Mutants of a minibinder against glycine cleavage system H protein

The target is glycine cleavage system H protein from the Terrabacteria group.

Target sequence: MTEIPDDVLCTSDHLWIRHGNGDRVRLGVTSALLDQFGPVESLSLPDDGEDVVSGDCCGDVEFSARTWEIISPVAGEVVAVNPAADADQVEADPWGDGWLFDVRLSGPEELDELLDPDEYLASVGEVPLK

Starting binder sequence: HSQVERARRALQIMLDYIRKNPKKRTPTKLKVLVQMLMNFIANAEAYSEEKRELIVRVGERRAAKLLAQQ

Folding the sequences together gives this model.
Amino acid sequence: MTEIPDDVLCTSDHLWIRHGNGDRVRLGVTSALLDQFGPVESLSLPDDGEDVVSGDCCGDVEFSARTWEIISPVAGEVVAVNPAADADQVEADPWGDGWLFDVRLSGPEELDELLDPDEYLASVGEVPLK
Amino acid sequence: HSQVERARRALQIMLDYIRKNPKKRTPTKLKVLVQMLMNFIANAEAYSEEKRELIVRVGERRAAKLLAQQ
């Protein structure tokens, strides 16, 4: 069974979200994304101070075979971008030090539609055996 | 049979919730779980036992939360 931190929420697009102080959340990519597409080659992240809109592209992750768009799962303002984030850090610790950026949420309801770890595991990335 | 029947019950509860709330936008989470249960019911034999039980338990947990809201 794939192990996922129990303090995150996830999306079906393989992002994780960790709630911080107040209305601030941290975003990153799940290890399942990396398992599916292989090594990260580069990242394009939003700028500190930029607004993100739920459902809109706000960056991308480049893999050898394709570019994977980061579709923001939440609306808000970017308040930090990981200064150490690069292909190596994301690969080494996608759930922790490989985090991408923090958002100050437009409202607490932005988290209402996110999956808990069990829901993510049950519903996402499932390919029938055989 | 038991896992598929449990999944059908959970799915029905979710669909009933959606039907009873026609003016509310269906949460994306609920849509994801409905699709998960429909996929499972359509071809349960294709899943590993571990995955089957996870799917059913997750579906039942969400269904129970919806019933508690009524």

All structures and effects on binding described here are computed predictions, not measurements.

How does the starting binder, the first reference, fare with p.Ala46Ile/p.Leu54Tyr? The mutant is strongly disfavored by the calculation. In the reference, Leu54 on helix 3 rests against the target's Met1, Asp118, Leu121 and Ala122, while loop residue Ala46 grazes target Pro128 and Leu129. The mutant cannot be placed reliably on the target. Tyrosine may crowd the leucine's site, but either edit could be responsible.

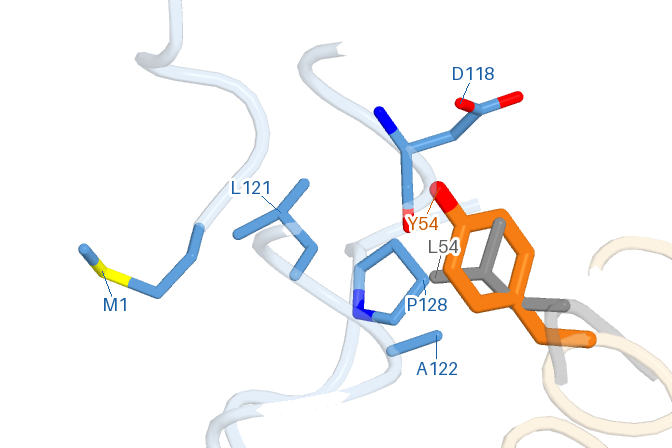
The p.Leu54Tyr edit with target Met1, Asp118, Leu121 and Ala122, showing the old side chain in gray, the new in orange and target residues in blue. Here and below, any dashes link polar atoms that lie close in one sampled model; the text counts only contacts that most of the models share.

What does p.Glu50Tyr do on its own? The calculation strongly disfavors it. Glu50, on helix 3, lies against target Met1, and with tyrosine there no dependable binding arrangement emerges. The edit trades a negative charge for a bulky ring, but that modest contact does not explain so large a loss.

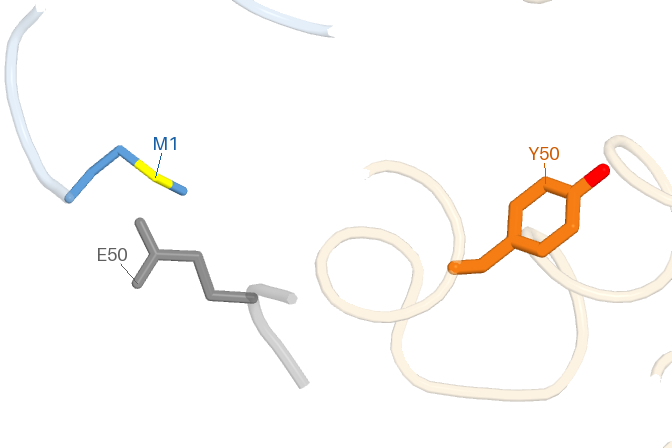
The p.Glu50Tyr edit beside target Met1, overlaid on the reference pose.

What happens with p.Val32Ala on helix 2? This mutant is disfavored. Val32 brushes target Leu115 and Ser123, whereas alanine keeps only the faint contact with Ser123. Even light hydrophobic cover near Leu115 may be useful, and a methyl group seems too short to supply it.

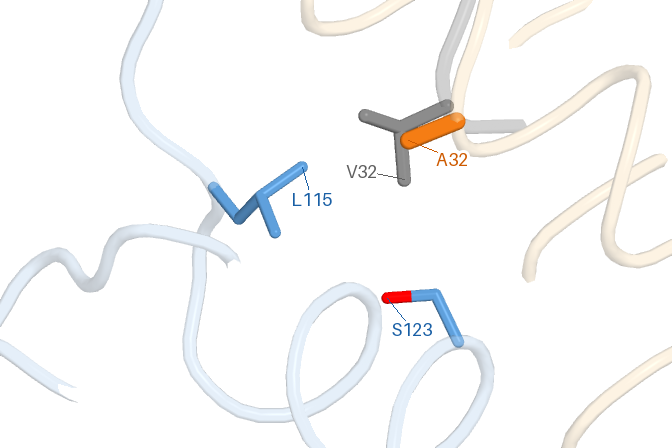
The p.Val32Ala edit with target Leu115 and Ser123.

How does p.Asn39Leu/p.Arg61Lys/p.Ala64Lys compare with the reference? It is disfavored by a wide margin. Arg61 on helix 3 forms salt bridges with target Asp116 and Asp118, while neither Asn39 on helix 2 nor Ala64 on helix 3 has a lasting partner on the target. Lysine preserves the positive charge, yet the mutant yields no trustworthy complex, so the contacts cannot identify the cause.

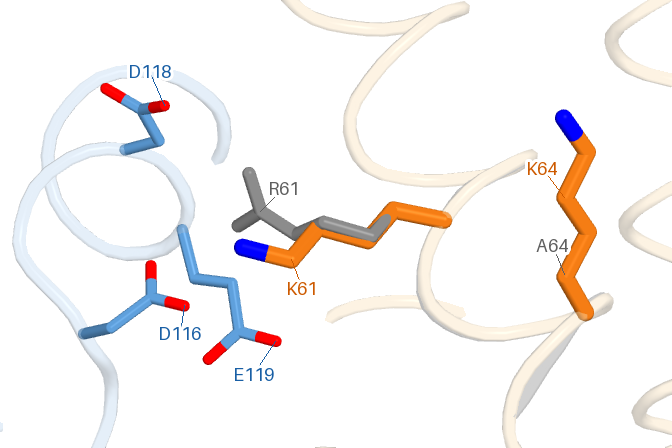
The p.Arg61Lys/p.Ala64Lys edits overlaid on the reference pose, with target Asp116, Asp118 and Glu119.

What is the effect of p.Arg25Tyr/p.Met36Tyr/p.Val58Arg? The combination is heavily disfavored, and its placement is uncertain. In the reference, loop residue Arg25 pairs with target Glu113, Met36 on helix 2 covers target Ala122 and Ser123, and Val58 on helix 3 fits against target Asp118, Glu119 and Ala122. Arginine would complement those acids in charge but may be too large for a valine's place. Either tyrosine could also contribute.

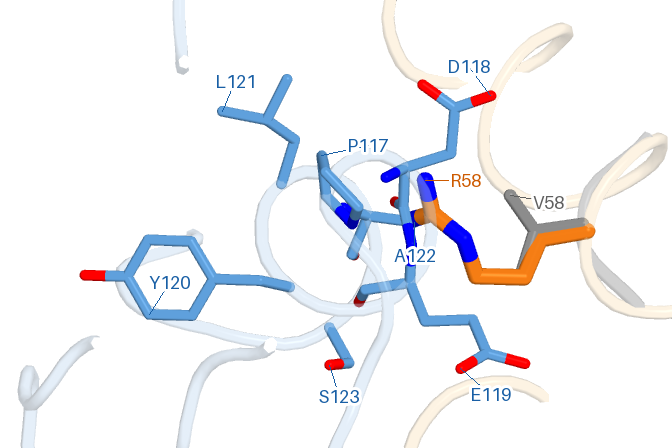
The p.Val58Arg edit overlaid on the reference pose, with target residues Pro117 through Ser123.

How does the binder respond to p.Lys29Thr/p.Val58Lys/p.Arg61Tyr? The calculation sharply disfavors this mutant and finds no reliable complex. Lys29 on helix 2 lies along target Glu113, hydrogen-bonds to the backbone of target Leu114 and forms a salt bridge with target Glu119. Replacing both it and Arg61 removes well-placed charges from an acidic surface, and a lysine in the snug site of Val58 apparently cannot compensate.

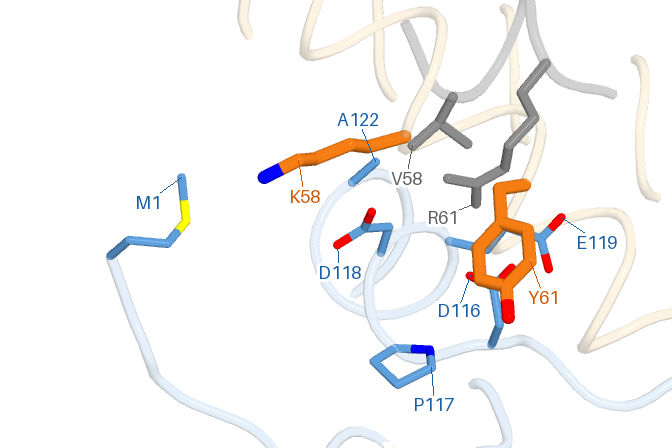
The p.Val58Lys/p.Arg61Tyr edits overlaid on the reference pose, with target Asp116, Asp118, Glu119 and Ala122.

What comes of p.Thr28Lys/p.Val32Ile/p.Lys51Gln? The mutant is favored by the calculation and becomes the reference. On helix 3, Gln51 hydrogen-bonds to the target backbone at both Leu121 and Ala122, where lysine bonded only to Leu121. On helix 2, Ile32 adds a light touch on target Ser12. Lys28 loses threonine's side-chain hydrogen bond to target Glu113 but keeps the backbone one, and the binder's Lys29 gains a backbone bond to the same residue. An amide suits exposed backbone groups, though no edit can be credited alone.

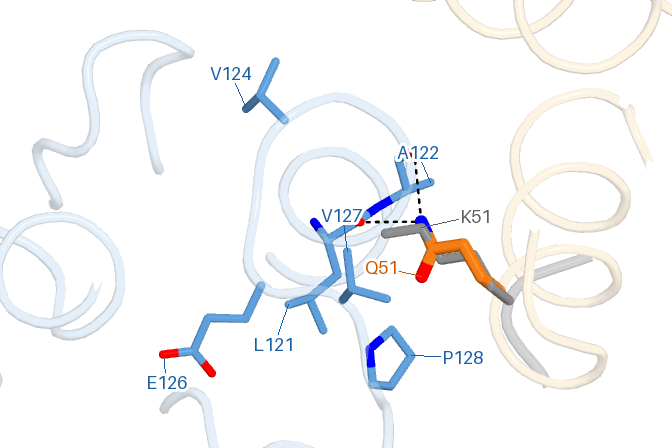
The p.Lys51Gln edit with target Leu121, Ala122 and nearby residues.

Where does p.Pro27Asn/p.Gln51Tyr stand against this new reference? It is strongly disfavored. Asn27, in a binder loop, loses proline's slight contact with target Glu113. Tyr51 spreads over target Ala122, Gly125 and Glu126 but gives up the hydrogen bond to Leu121. Although contacts appear at target Glu110 and Asp112, the binder's Lys28 and Lys29 lose their backbone bonds to Glu113, and Lys29 its salt bridge to target Glu119. Those losses probably outweigh the gains.

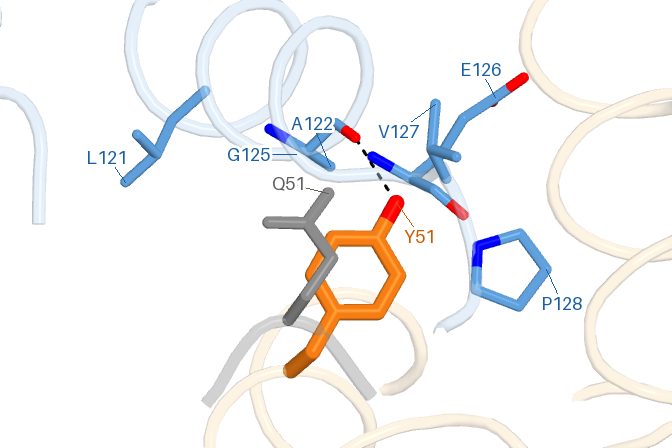
The p.Gln51Tyr edit with target Leu121, Ala122, Gly125 and Glu126.

What does the calculation make of p.Gln51Lys/p.Leu54Ile? It disfavors the pair heavily. Lys51 hydrogen-bonds to the target backbone at Leu121, Val124 and Glu126, but Ile54 touches only target Ala122, losing leucine's contacts with Asp118 and Leu121. Isoleucine branches closer to the backbone, so shape may matter here as much as hydrophobicity, although the return to lysine may also carry a cost.

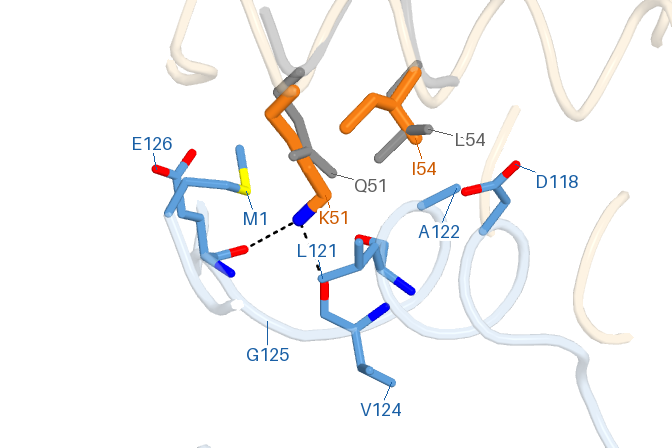
The p.Gln51Lys/p.Leu54Ile edits with target Asp118, Leu121, Ala122, Val124 and Glu126.

How does p.Lys29Val/p.Leu54Trp/p.Arg61Lys turn out? This mutant is greatly disfavored. Val29 rests on target Leu115 and Glu119 but lacks lysine's hydrogen bonds and salt bridge. Trp54 extends to target Val127 and Pro128, and Lys61 pairs with target Asp116 and Asp118 but no longer Glu119. The binder shifts, and its Met36 leaves target Ala122 and Ser123. The added nonpolar contact seems a poor exchange for the lost polar anchoring.

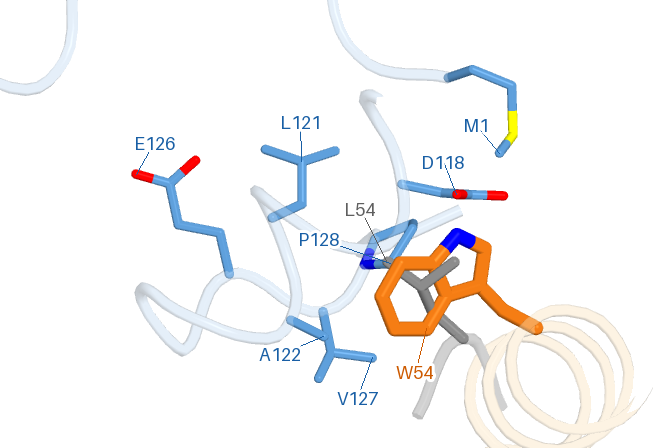
The p.Leu54Trp edit with target Asp118, Leu121, Ala122, Val127 and Pro128.

What follows from p.Leu33Phe on helix 2? The calculation favors it, making this mutant the reference. Leu33 lay against target Glu119 alone, whereas phenylalanine also reaches target Leu115, plausibly giving that nonpolar side chain better cover. Elsewhere, binder Lys29 settles against target Glu113 and binder Tyr47 against target Pro128, while Arg61 loses its salt bridge to target Asp118. With only one edit, the gain can be assigned to it.

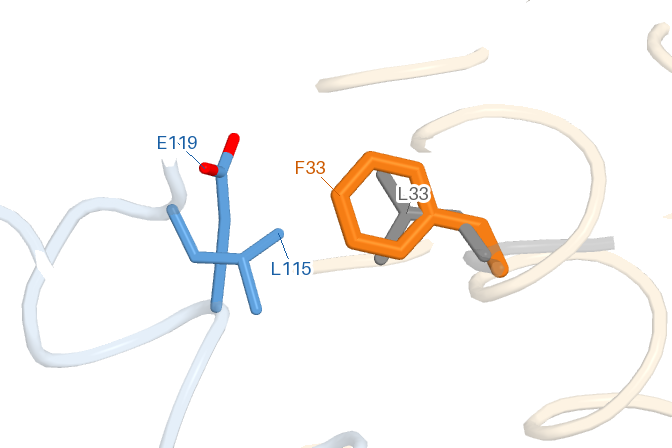
The p.Leu33Phe edit with target Leu115 and Glu119.

How is p.Ile32Ser/p.Leu54Tyr/p.Arg61Ala judged? It is strongly disfavored, with no credible placement on the target. In the reference, Ile32 skims target Ser12 and Ser123, Leu54 sits against target Asp118, Leu121 and Ala122, and Arg61 pairs with target Asp116 and Glu119. The edits probably disturb both packing and charge pairing, in shares that cannot be separated.

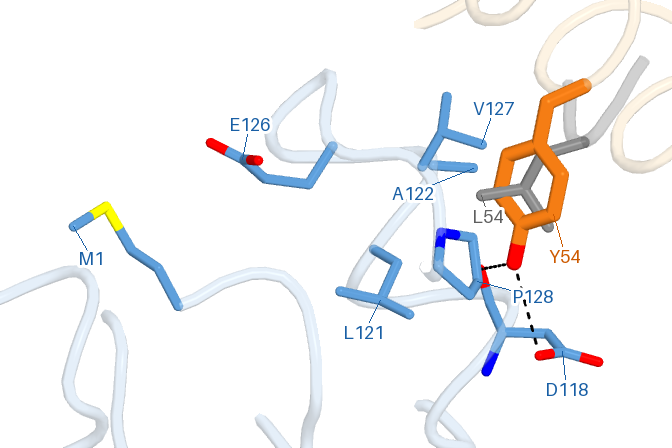
The p.Leu54Tyr edit with target Asp118, Leu121, Ala122 and nearby residues.

What does p.Phe33Gly do to predicted binding? The edit is disfavored by the calculation. Glycine has no side chain to meet target Leu115 and Glu119, and a backbone hydrogen bond between binder Ala46 and target Leu129 also disappears. A salt bridge gained between binder Arg62 and target Glu119 does not make up the difference. This supports a packing role for the ring, although glycine may also loosen the helix.

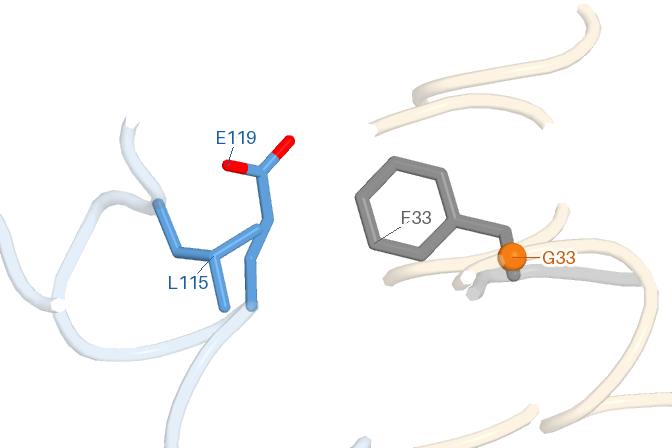
The p.Phe33Gly edit with target Leu115 and Glu119.

What about p.Arg61Lys/p.Arg62Asn on helix 3? The pair is favored and is carried forward in the new reference. Lys61 retains arginine's salt bridges with target Asp116 and Glu119. Arg62 had no persistent contact in the previous reference, whereas Asn62 hydrogen-bonds to target Glu119. The short amide may be easier to hold in place than a long, flexible arginine, though neither edit is tested alone.

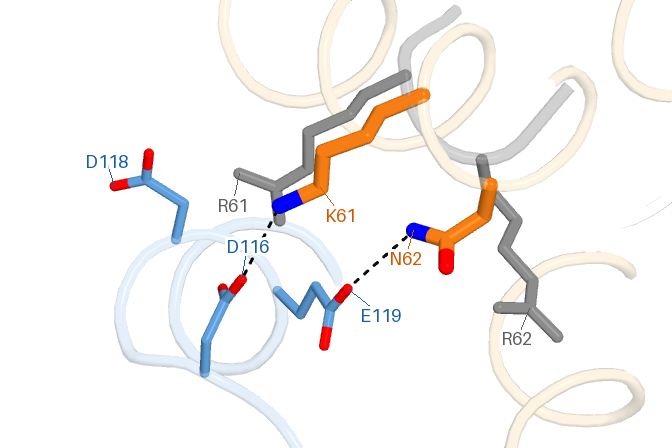
The p.Arg61Lys/p.Arg62Asn edits with target Asp116, Asp118 and Glu119.

How does p.Ile32Leu/p.Ala46Ile/p.Ile55Ala compare? It is neither clearly favored nor disfavored, so the reference stays. Leu32 makes firmer contact with target Leu115, and Ile46 meets target Leu129 where alanine met Pro128, but Ala55 on helix 3 no longer reaches target Ala122. Binder Lys29 and Gln51 pick up other contacts while losing their bonds to target Glu119 and Leu121, respectively. Gains and losses appear to cancel.

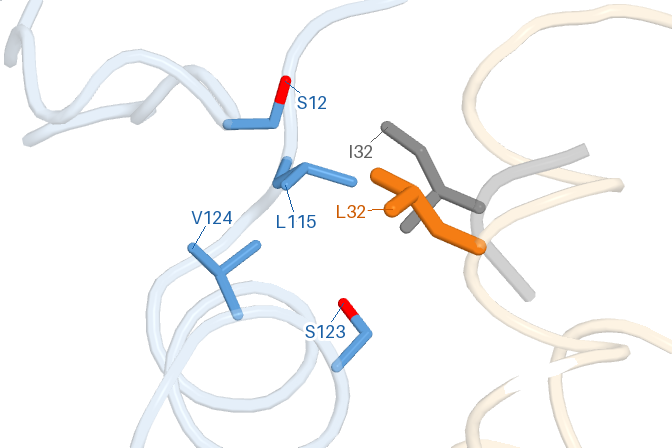
The p.Ile32Leu edit with target Ser12, Leu115, Ser123 and Val124.

What happens when p.Lys28Thr/p.Lys61Arg restores two starting residues? The calculation is essentially indifferent, and the reference is kept. Thr28 hydrogen-bonds through backbone and side chain to target Glu113, which Lys28 only grazes in the reference, and binder Arg25 regains its salt bridge there. Arg61 pairs with target Asp116 and Glu119 just as lysine does. The extra bonds bring no clear benefit, perhaps because water competes for these polar groups.

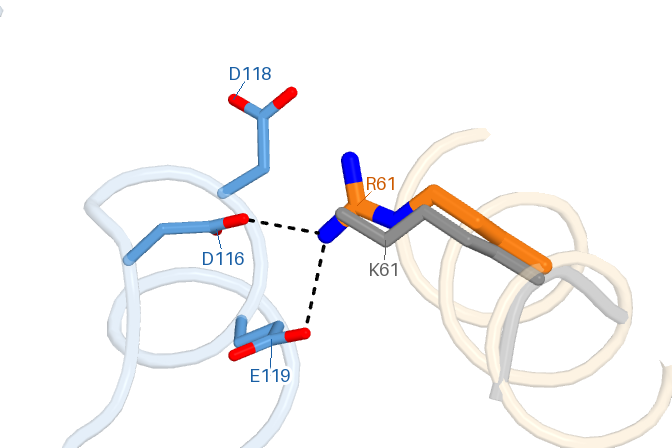
The p.Lys61Arg edit with target Asp116, Asp118 and Glu119.

The best design overall carries p.Thr28Lys/p.Val32Ile/p.Leu33Phe/p.Lys51Gln/p.Arg61Lys/p.Arg62Asn. The calculation strongly favors it over the starting binder and models its interface with confidence.

Final binder sequence: HSQVERARRALQIMLDYIRKNPKKRTPKKLKIFVQMLMNFIANAEAYSEEQRELIVRVGEKNAAKLLAQQ

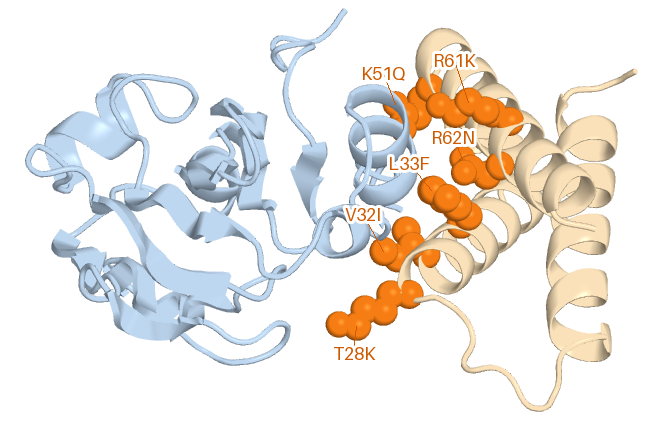
The whole final complex, with the target in pale blue, the binder in pale orange and side chains that differ from the start as orange spheres.

The predictions favor a binder that meets the target's acidic stretch from Glu113 to Glu119 with well-placed positive charges and hydrogen-bond donors. Binder Lys29 engages target Glu113, the Leu114 backbone and Glu119, while binder Arg57 pairs with target Asp118. Lysine or arginine at binder position 61 bridges target Asp116 and Glu119. Amides appear to suit binder position 62, facing target Glu119, and position 51, facing the target backbone at Leu121.

Around these polar contacts, the predictions favor closely fitted nonpolar side chains: phenylalanine at binder position 33 over target Leu115, isoleucine or leucine at 32, and the binder's Met36, Leu54 and Val58 around target Ala122. Binder positions 28, 46 and 55 seem more tolerant. The single edits to avoid are p.Val32Ala, p.Phe33Gly and p.Glu50Tyr. Every mutant that replaces Lys29, Met36, Leu54 or Val58, or removes the charge at position 61, is also strongly disfavored, although that evidence comes only from combined edits.